Side-chain changes in a nanobody against the ribonuclease P protein

A proline set within a helix marked the binding site on the target, the ribonuclease P protein component from Bacteroidota. In the starting design, a nanobody (VHH), aromatic and aliphatic side chains gathered around its ring. All structures and binding outcomes described here were computed, and none was measured in an experiment.

Target sequence: MMVRHTFGKAERLKSRKSIDALFKEGQRFNMGSIRVLYRPVAQSGIRVGVGVSARQFKLAVERNRVKRLLRESYRLQKQILAPVVEHCKGLDVFFIYTAPAMPVYSALAPQMEKILTKLNTILAKESN

Starting nanobody: DVQLVESGGGLVQAGGSLRLSCAASGFTGDVLYMYWGRQAPGKGREWVSGINSEDGPLAYASSVKGRFTISRDNAKNTLYLQMNNLKPEDTALYYCARIVRIGKRVPVYWGQGTQVTVSS

Backbone model:
Amino acid sequence: MMVRHTFGKAERLKSRKSIDALFKEGQRFNMGSIRVLYRPVAQSGIRVGVGVSARQFKLAVERNRVKRLLRESYRLQKQILAPVVEHCKGLDVFFIYTAPAMPVYSALAPQMEKILTKLNTILAKESN
Amino acid sequence: DVQLVESGGGLVQAGGSLRLSCAASGFTGDVLYMYWGRQAPGKGREWVSGINSEDGPLAYASSVKGRFTISRDNAKNTLYLQMNNLKPEDTALYYCARIVRIGKRVPVYWGQGTQVTVSS
């Protein structure tokens, strides 16, 4: 069966309460030009939010482009997190682009791959 | 055709050891992550141990840490799980999995599994 690369409504981190909890209580690390915040949660599944600094990108169209690239780099590689789903009830995660230059997919994709692989390792150690 | 074949399962008394092997063939693309999972009868799947394609840390579920060791042999394209000090709660179907990059896609492949039964 072919792997689905969807990124549906249920996979988006939208609740202000959940986002606030993630930023206050979540763990964080940086990988290249991306800052990662993550928090295991009781709700099943993986929910993803993306962000970019308005200070770095003044125009809404620029910020939307950065967010779209971040989402795409996750969407196409999200199966890397399959092990997390198997032994965590759920995960909230937020990716923030932190560099001043407009990214290109070819530069983001390897960083996202390493991020998702690292999350597998970290969350396996923390899940029990 | 891609294939993952587990072997080395069987019946063993508590406290015993088994070594599982997962032989891979037919894969193209870059291997990003390899892992062992298990599923006991009537229960959900449980991740056991994993290793990334780079020299990153080995990872273990807390229930098996200190007792199980994951390793690989790239020349033989084989993933191993050494299981020591086995307990009845380790009884499960053990399967290996690979996460592989093929172009922009990142499919996951699973083997059929090998049964491990630990008698008390």

Residues are numbered sequentially along each chain, not by an antibody scheme. Each step changed the best nanobody so far, called the template.

Step 1. Changing asparagine 52 to aspartate in CDR2 was predicted to be neutral. Asn52 had packed against target Thr117. The variant could not be placed reliably on the target, so the fate of that contact was unknown, and the template kept asparagine.

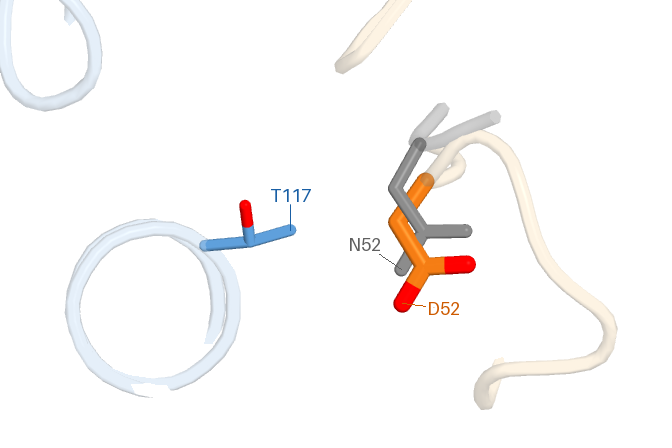
Asparagine 52 to aspartate beside target Thr117, with the old side chain gray, the new one orange and the target blue. Each close-up shows one of several predicted models, with close polar atoms joined by dashes; the description keeps to bonds found in a majority of the models.

Step 2. Alanine 59 to phenylalanine in CDR2, together with lysine 104 to asparagine in CDR3, was predicted to impair binding. Ala59 had grazed target Ala124, and Lys104 had rested on target Leu76. With no dependable model of the variant and neither change tested alone, the cause remained open. Both were dropped.

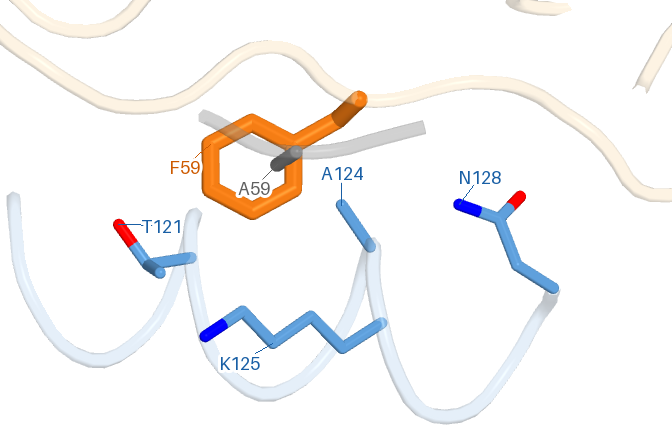
Alanine 59 to phenylalanine, with target Thr121, Ala124, Lys125 and Asn128.

Step 3. Isoleucine 99 to tyrosine in CDR3 was computed to be unfavorable. Ile99 had made nonpolar contacts with target Ile80 and Pro83. The tyrosine's position was uncertain, but a long ring with a polar tip may have fitted this patch poorly. Isoleucine stayed.

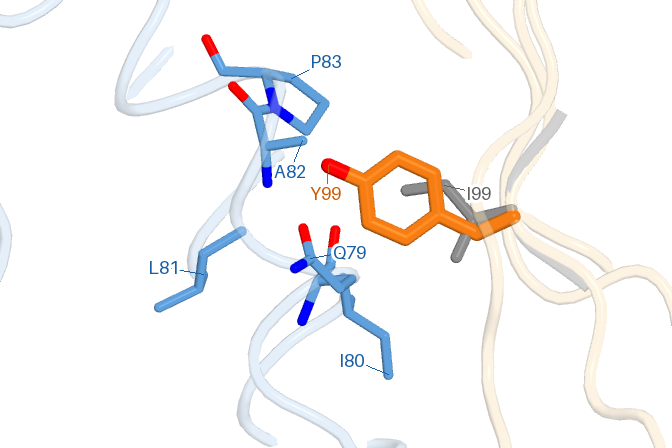
Isoleucine 99 to tyrosine, overlaid on the template's pose, with target Gln79 through Pro83.

Step 4. For tyrosine 33 to aspartate in CDR1, the predicted effect was negative. Tyr33 had lain against target Pro83 and Asn120. No new contacts could be assigned, though a short, charged side chain would plausibly cover proline less well than an aromatic ring. The change was discarded.

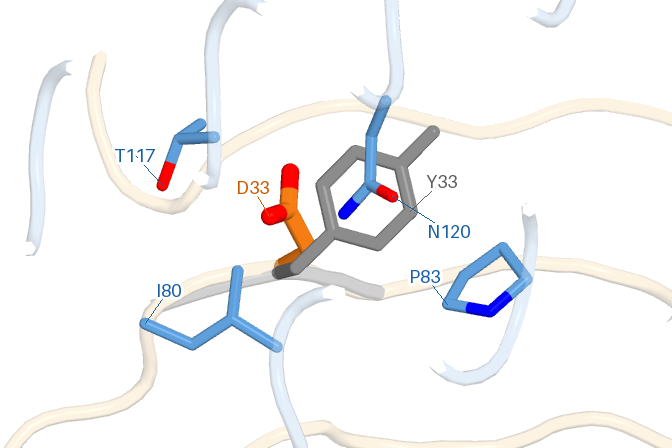
Tyrosine 33 to aspartate, overlaid on the template's pose, with target Ile80, Pro83, Thr117 and Asn120.

Step 5. Glutamate 54 to aspartate in CDR2, together with lysine 104 to isoleucine in CDR3, was predicted to improve binding. Neither acid at position 54 made steady contact with the target. Ile104 packed against target Leu76, as lysine had, and framework Arg45 gained a salt bridge to target Glu86. A nonpolar partner may have suited the leucine better, but neither change could be credited separately. Both entered the template.

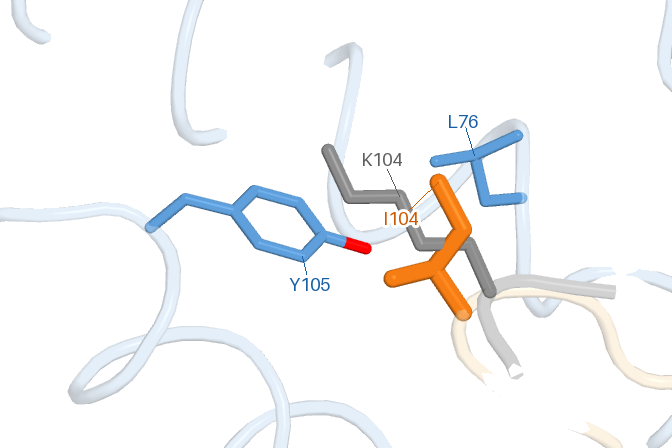
Lysine 104 to isoleucine, with target Leu76 and Tyr105.

Step 6. Tyrosine 33 to aspartate, made on the new template, was predicted to be strongly deleterious. Here Tyr33 had packed against target Pro83. The variant again lacked a trustworthy placement, but exchanging ring packing for a charge remained a likely cost. Tyrosine was retained.

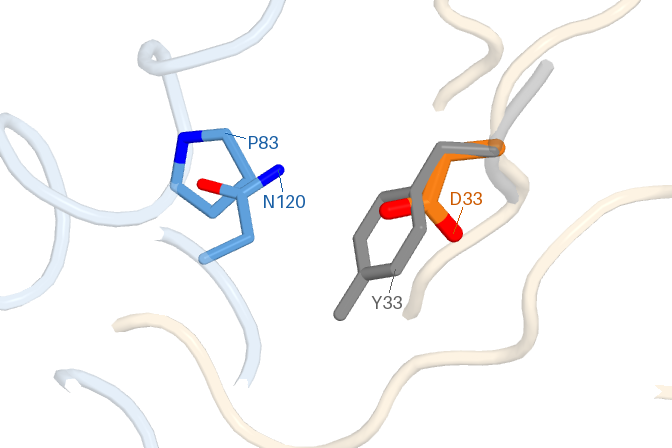
Tyrosine 33 to aspartate, overlaid on the template's pose, with target Pro83 and Asn120.

Step 7. Tyrosine 33 to valine was predicted to be harmless. Valine gave up the contact with target Pro83 and only brushed target Asn120, while binder Asn52 gained a hydrogen bond to target Thr121. That bond may have offset the lost packing. The template was unchanged.

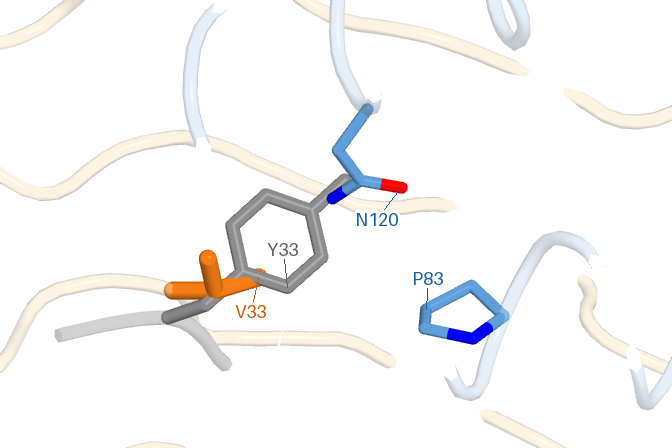
Tyrosine 33 to valine, with target Pro83 and Asn120.

Step 8. Proline 57 to aspartate in CDR2 was computed to be favorable. In this template Pro57 had no steady partner, whereas Asp57 packed against target Thr121 and formed a salt bridge with target Lys125. Those residues lay about one helical turn apart, within reach of a single side chain. The pairing of opposite charges probably explained the gain, and Asp57 was carried forward.

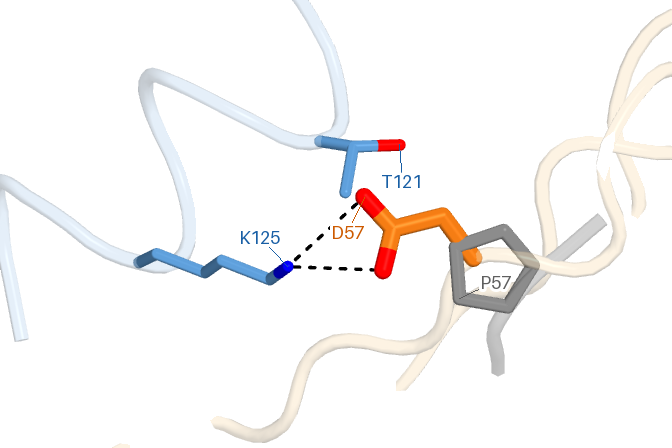
Proline 57 to aspartate, with target Thr121 and Lys125.

Step 9. Valine 108 to threonine in CDR3 was predicted to be harmful. Val108 had packed against target Gln79, which threonine scarcely reached, and binder Arg101 lost its packing against target Glu113. Threonine resembles valine with a hydroxyl in place of a methyl group, a swap that may have loosened the loop's fit in this template. Valine stayed.

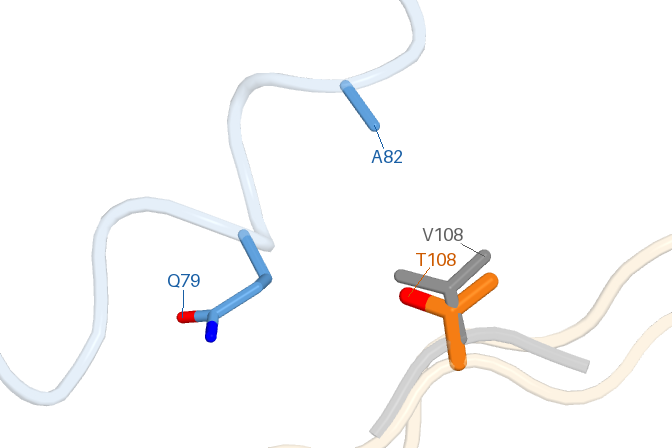
Valine 108 to threonine, with target Gln79 and Ala82.

Step 10. For aspartate 30 to arginine in CDR1, the predicted effect was positive. Asp30 had made no lasting contact, but Arg30 formed a salt bridge with target Glu113. Binder Arg101 meanwhile gained a hydrogen bond to target Gln77 and lost its packing against Glu113. Arginine's length and positive charge probably suited this acidic spot, and it joined the template.

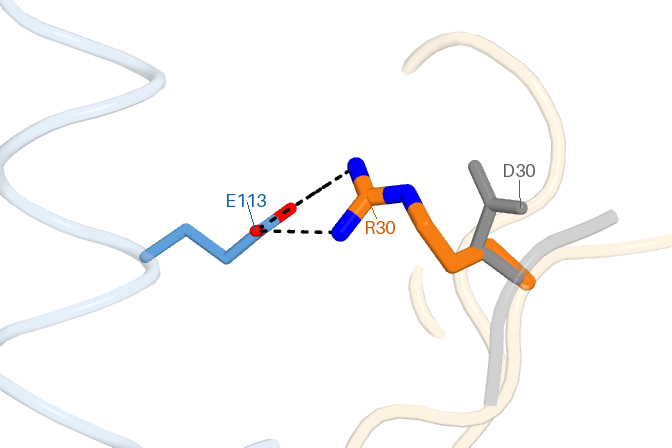
Aspartate 30 to arginine, with target Glu113.

Step 11. Leucine 58 to threonine in CDR2 had a negligible predicted effect. Both residues only skimmed target Thr121 and Lys125, which suggested that the position contributed little to the interface. Leucine was kept.

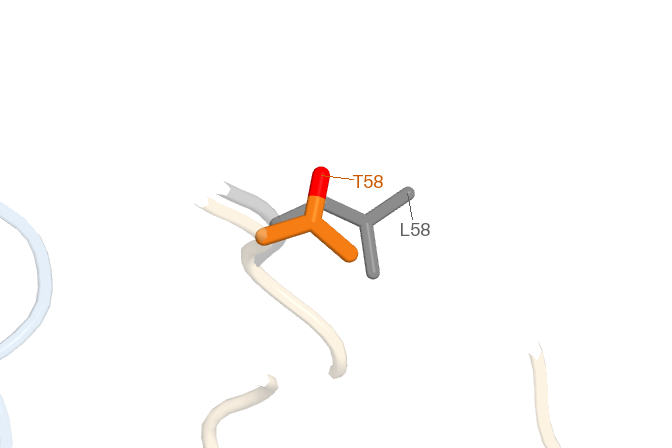
Leucine 58 to threonine, with no target residue near enough to be drawn.

Step 12. Valine 108 to serine was predicted to be neutral. Serine lost valine's contact with target Gln79, and binder Tyr35 lost its hydrogen bond to target Glu86. The contacts did not explain why serine was tolerated when threonine had not been, although the template had since acquired Arg30. Valine remained, but its packing could not be called essential.

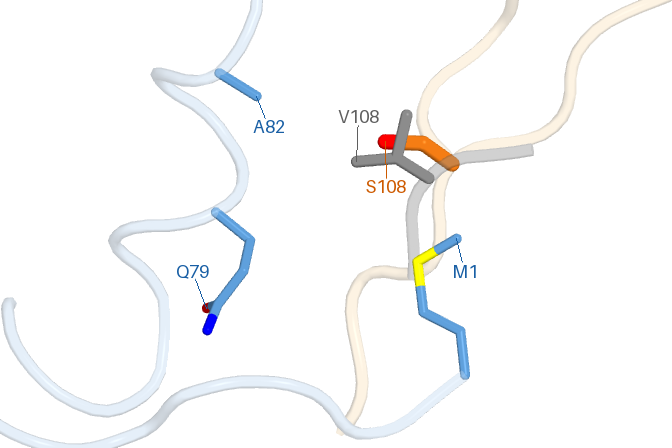
Valine 108 to serine, with target Met1, Gln79 and Ala82.

Step 13. Tyrosine 33 to tryptophan, combined with isoleucine 104 to leucine, was computed to be unfavorable. Trp33 kept tyrosine's contacts with target Pro83 and Asn120, reached target Ala124 and formed a hydrogen bond to target Thr121. Leu104, like Ile104 in this template, met target Leu76 only lightly. Elsewhere, binder Asn52 gained a hydrogen bond to Thr121, binder Ala59 traded packing against Thr121 for Ala124, and binder Tyr35 lost its bond to target Glu86. The larger ring may have displaced its neighbors, but the two changes were not separated. Despite the added contacts, neither was kept.

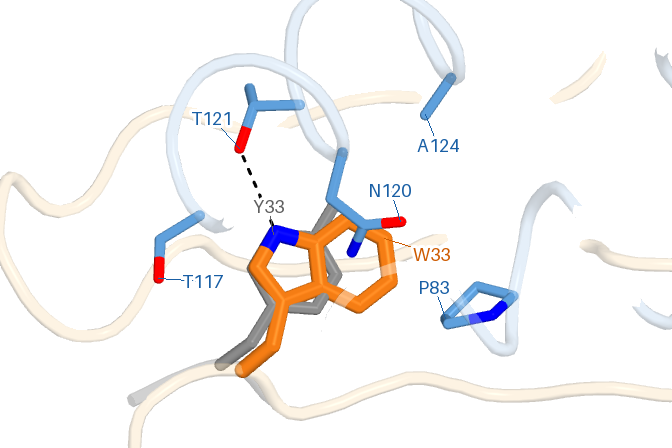
Tyrosine 33 to tryptophan, with target Pro83, Thr117, Asn120, Thr121 and Ala124.

Step 14. Tyrosine 33 to valine, now on a template carrying Asp57 and Arg30, was predicted to impair binding. Packing against target Pro83 and Asn120 gave way to glancing contact with target Thr117 and Asn120. Unlike in step 7, binder Asn52 gained no hydrogen bond, and binder Tyr35 lost its bond to target Glu86. Tolerance of valine thus seemed to depend on the surrounding interface. Tyrosine stayed.

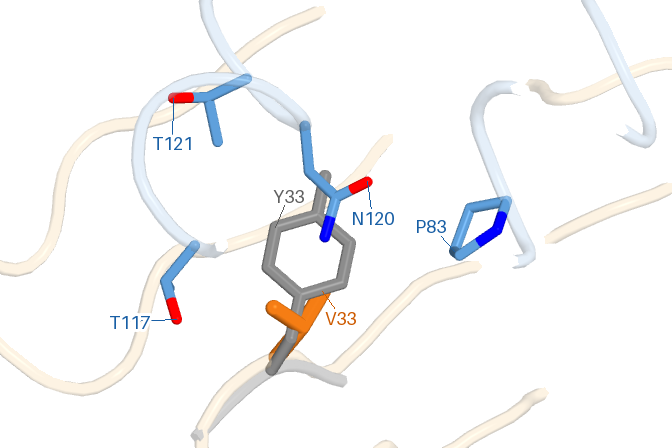
Tyrosine 33 to valine, with target Pro83, Thr117, Asn120 and Thr121.

Step 15. Proline 107 to threonine in CDR3 was predicted to be deleterious. Pro107 had only grazed target Gln79, whereas Thr107 packed against target Val3. Binder Asp54 also came close to target Glu113, another negative charge. That repulsion, or the loss of proline's restraint on the loop, may have outweighed the new contact. The change was dropped.

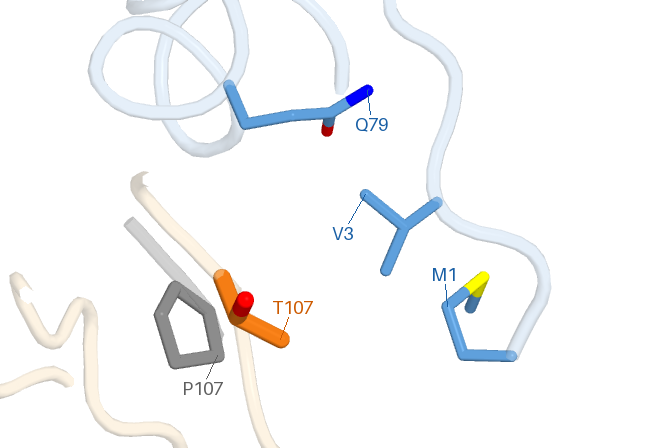
Proline 107 to threonine, with target Met1, Val3 and Gln79.

The best design was the template established in step 10, which differed from the start by Arg30, Asp54, Asp57 and Ile104. It was predicted to bind far better than the starting nanobody, and its interface was modelled with moderate confidence.

Final nanobody: DVQLVESGGGLVQAGGSLRLSCAASGFTGRVLYMYWGRQAPGKGREWVSGINSDDGDLAYASSVKGRFTISRDNAKNTLYLQMNNLKPEDTALYYCARIVRIGIRVPVYWGQGTQVTVSS

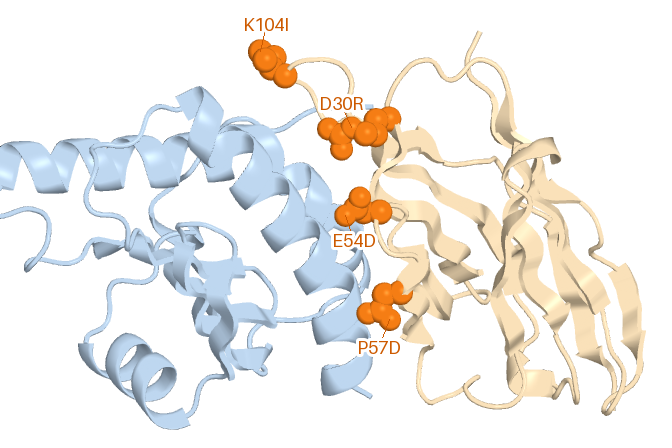
The final complex, with the target pale blue, the binder pale orange and the side chains that differ from the start shown as orange spheres.

Against this target, the predictions favored a nonpolar center flanked by complementary charges. Binder Leu32, Tyr33, Tyr35, Ile99 and Val106 covered the patch formed by target Ile80 and Pro83, while framework Trp47 lay against target His87 and Ala124. Among these positions only 33 and 99 were varied, and nothing tried surpassed tyrosine and isoleucine. Around that center, the predictions favored a long, positive side chain at position 30 for target Glu113 and an acidic one at 57 for target Lys125. Binder Arg101 also paired with Glu113, and binder Tyr35, Arg45 and Trp110 supplied polar partners for target Glu86, although these went untested. Asp54 and Ile104 were supported only as a pair.

The predictions argued most clearly against aspartate at binder position 33, and also against tyrosine at 99 and threonine at 107 or 108. Valine at 33 was unreliable, and Phe59 with Asn104 and Trp33 with Leu104 were disfavored as pairs. Overall, they favored preserving the packing around the target's proline while adding salt bridges from positions that had lacked a steady partner.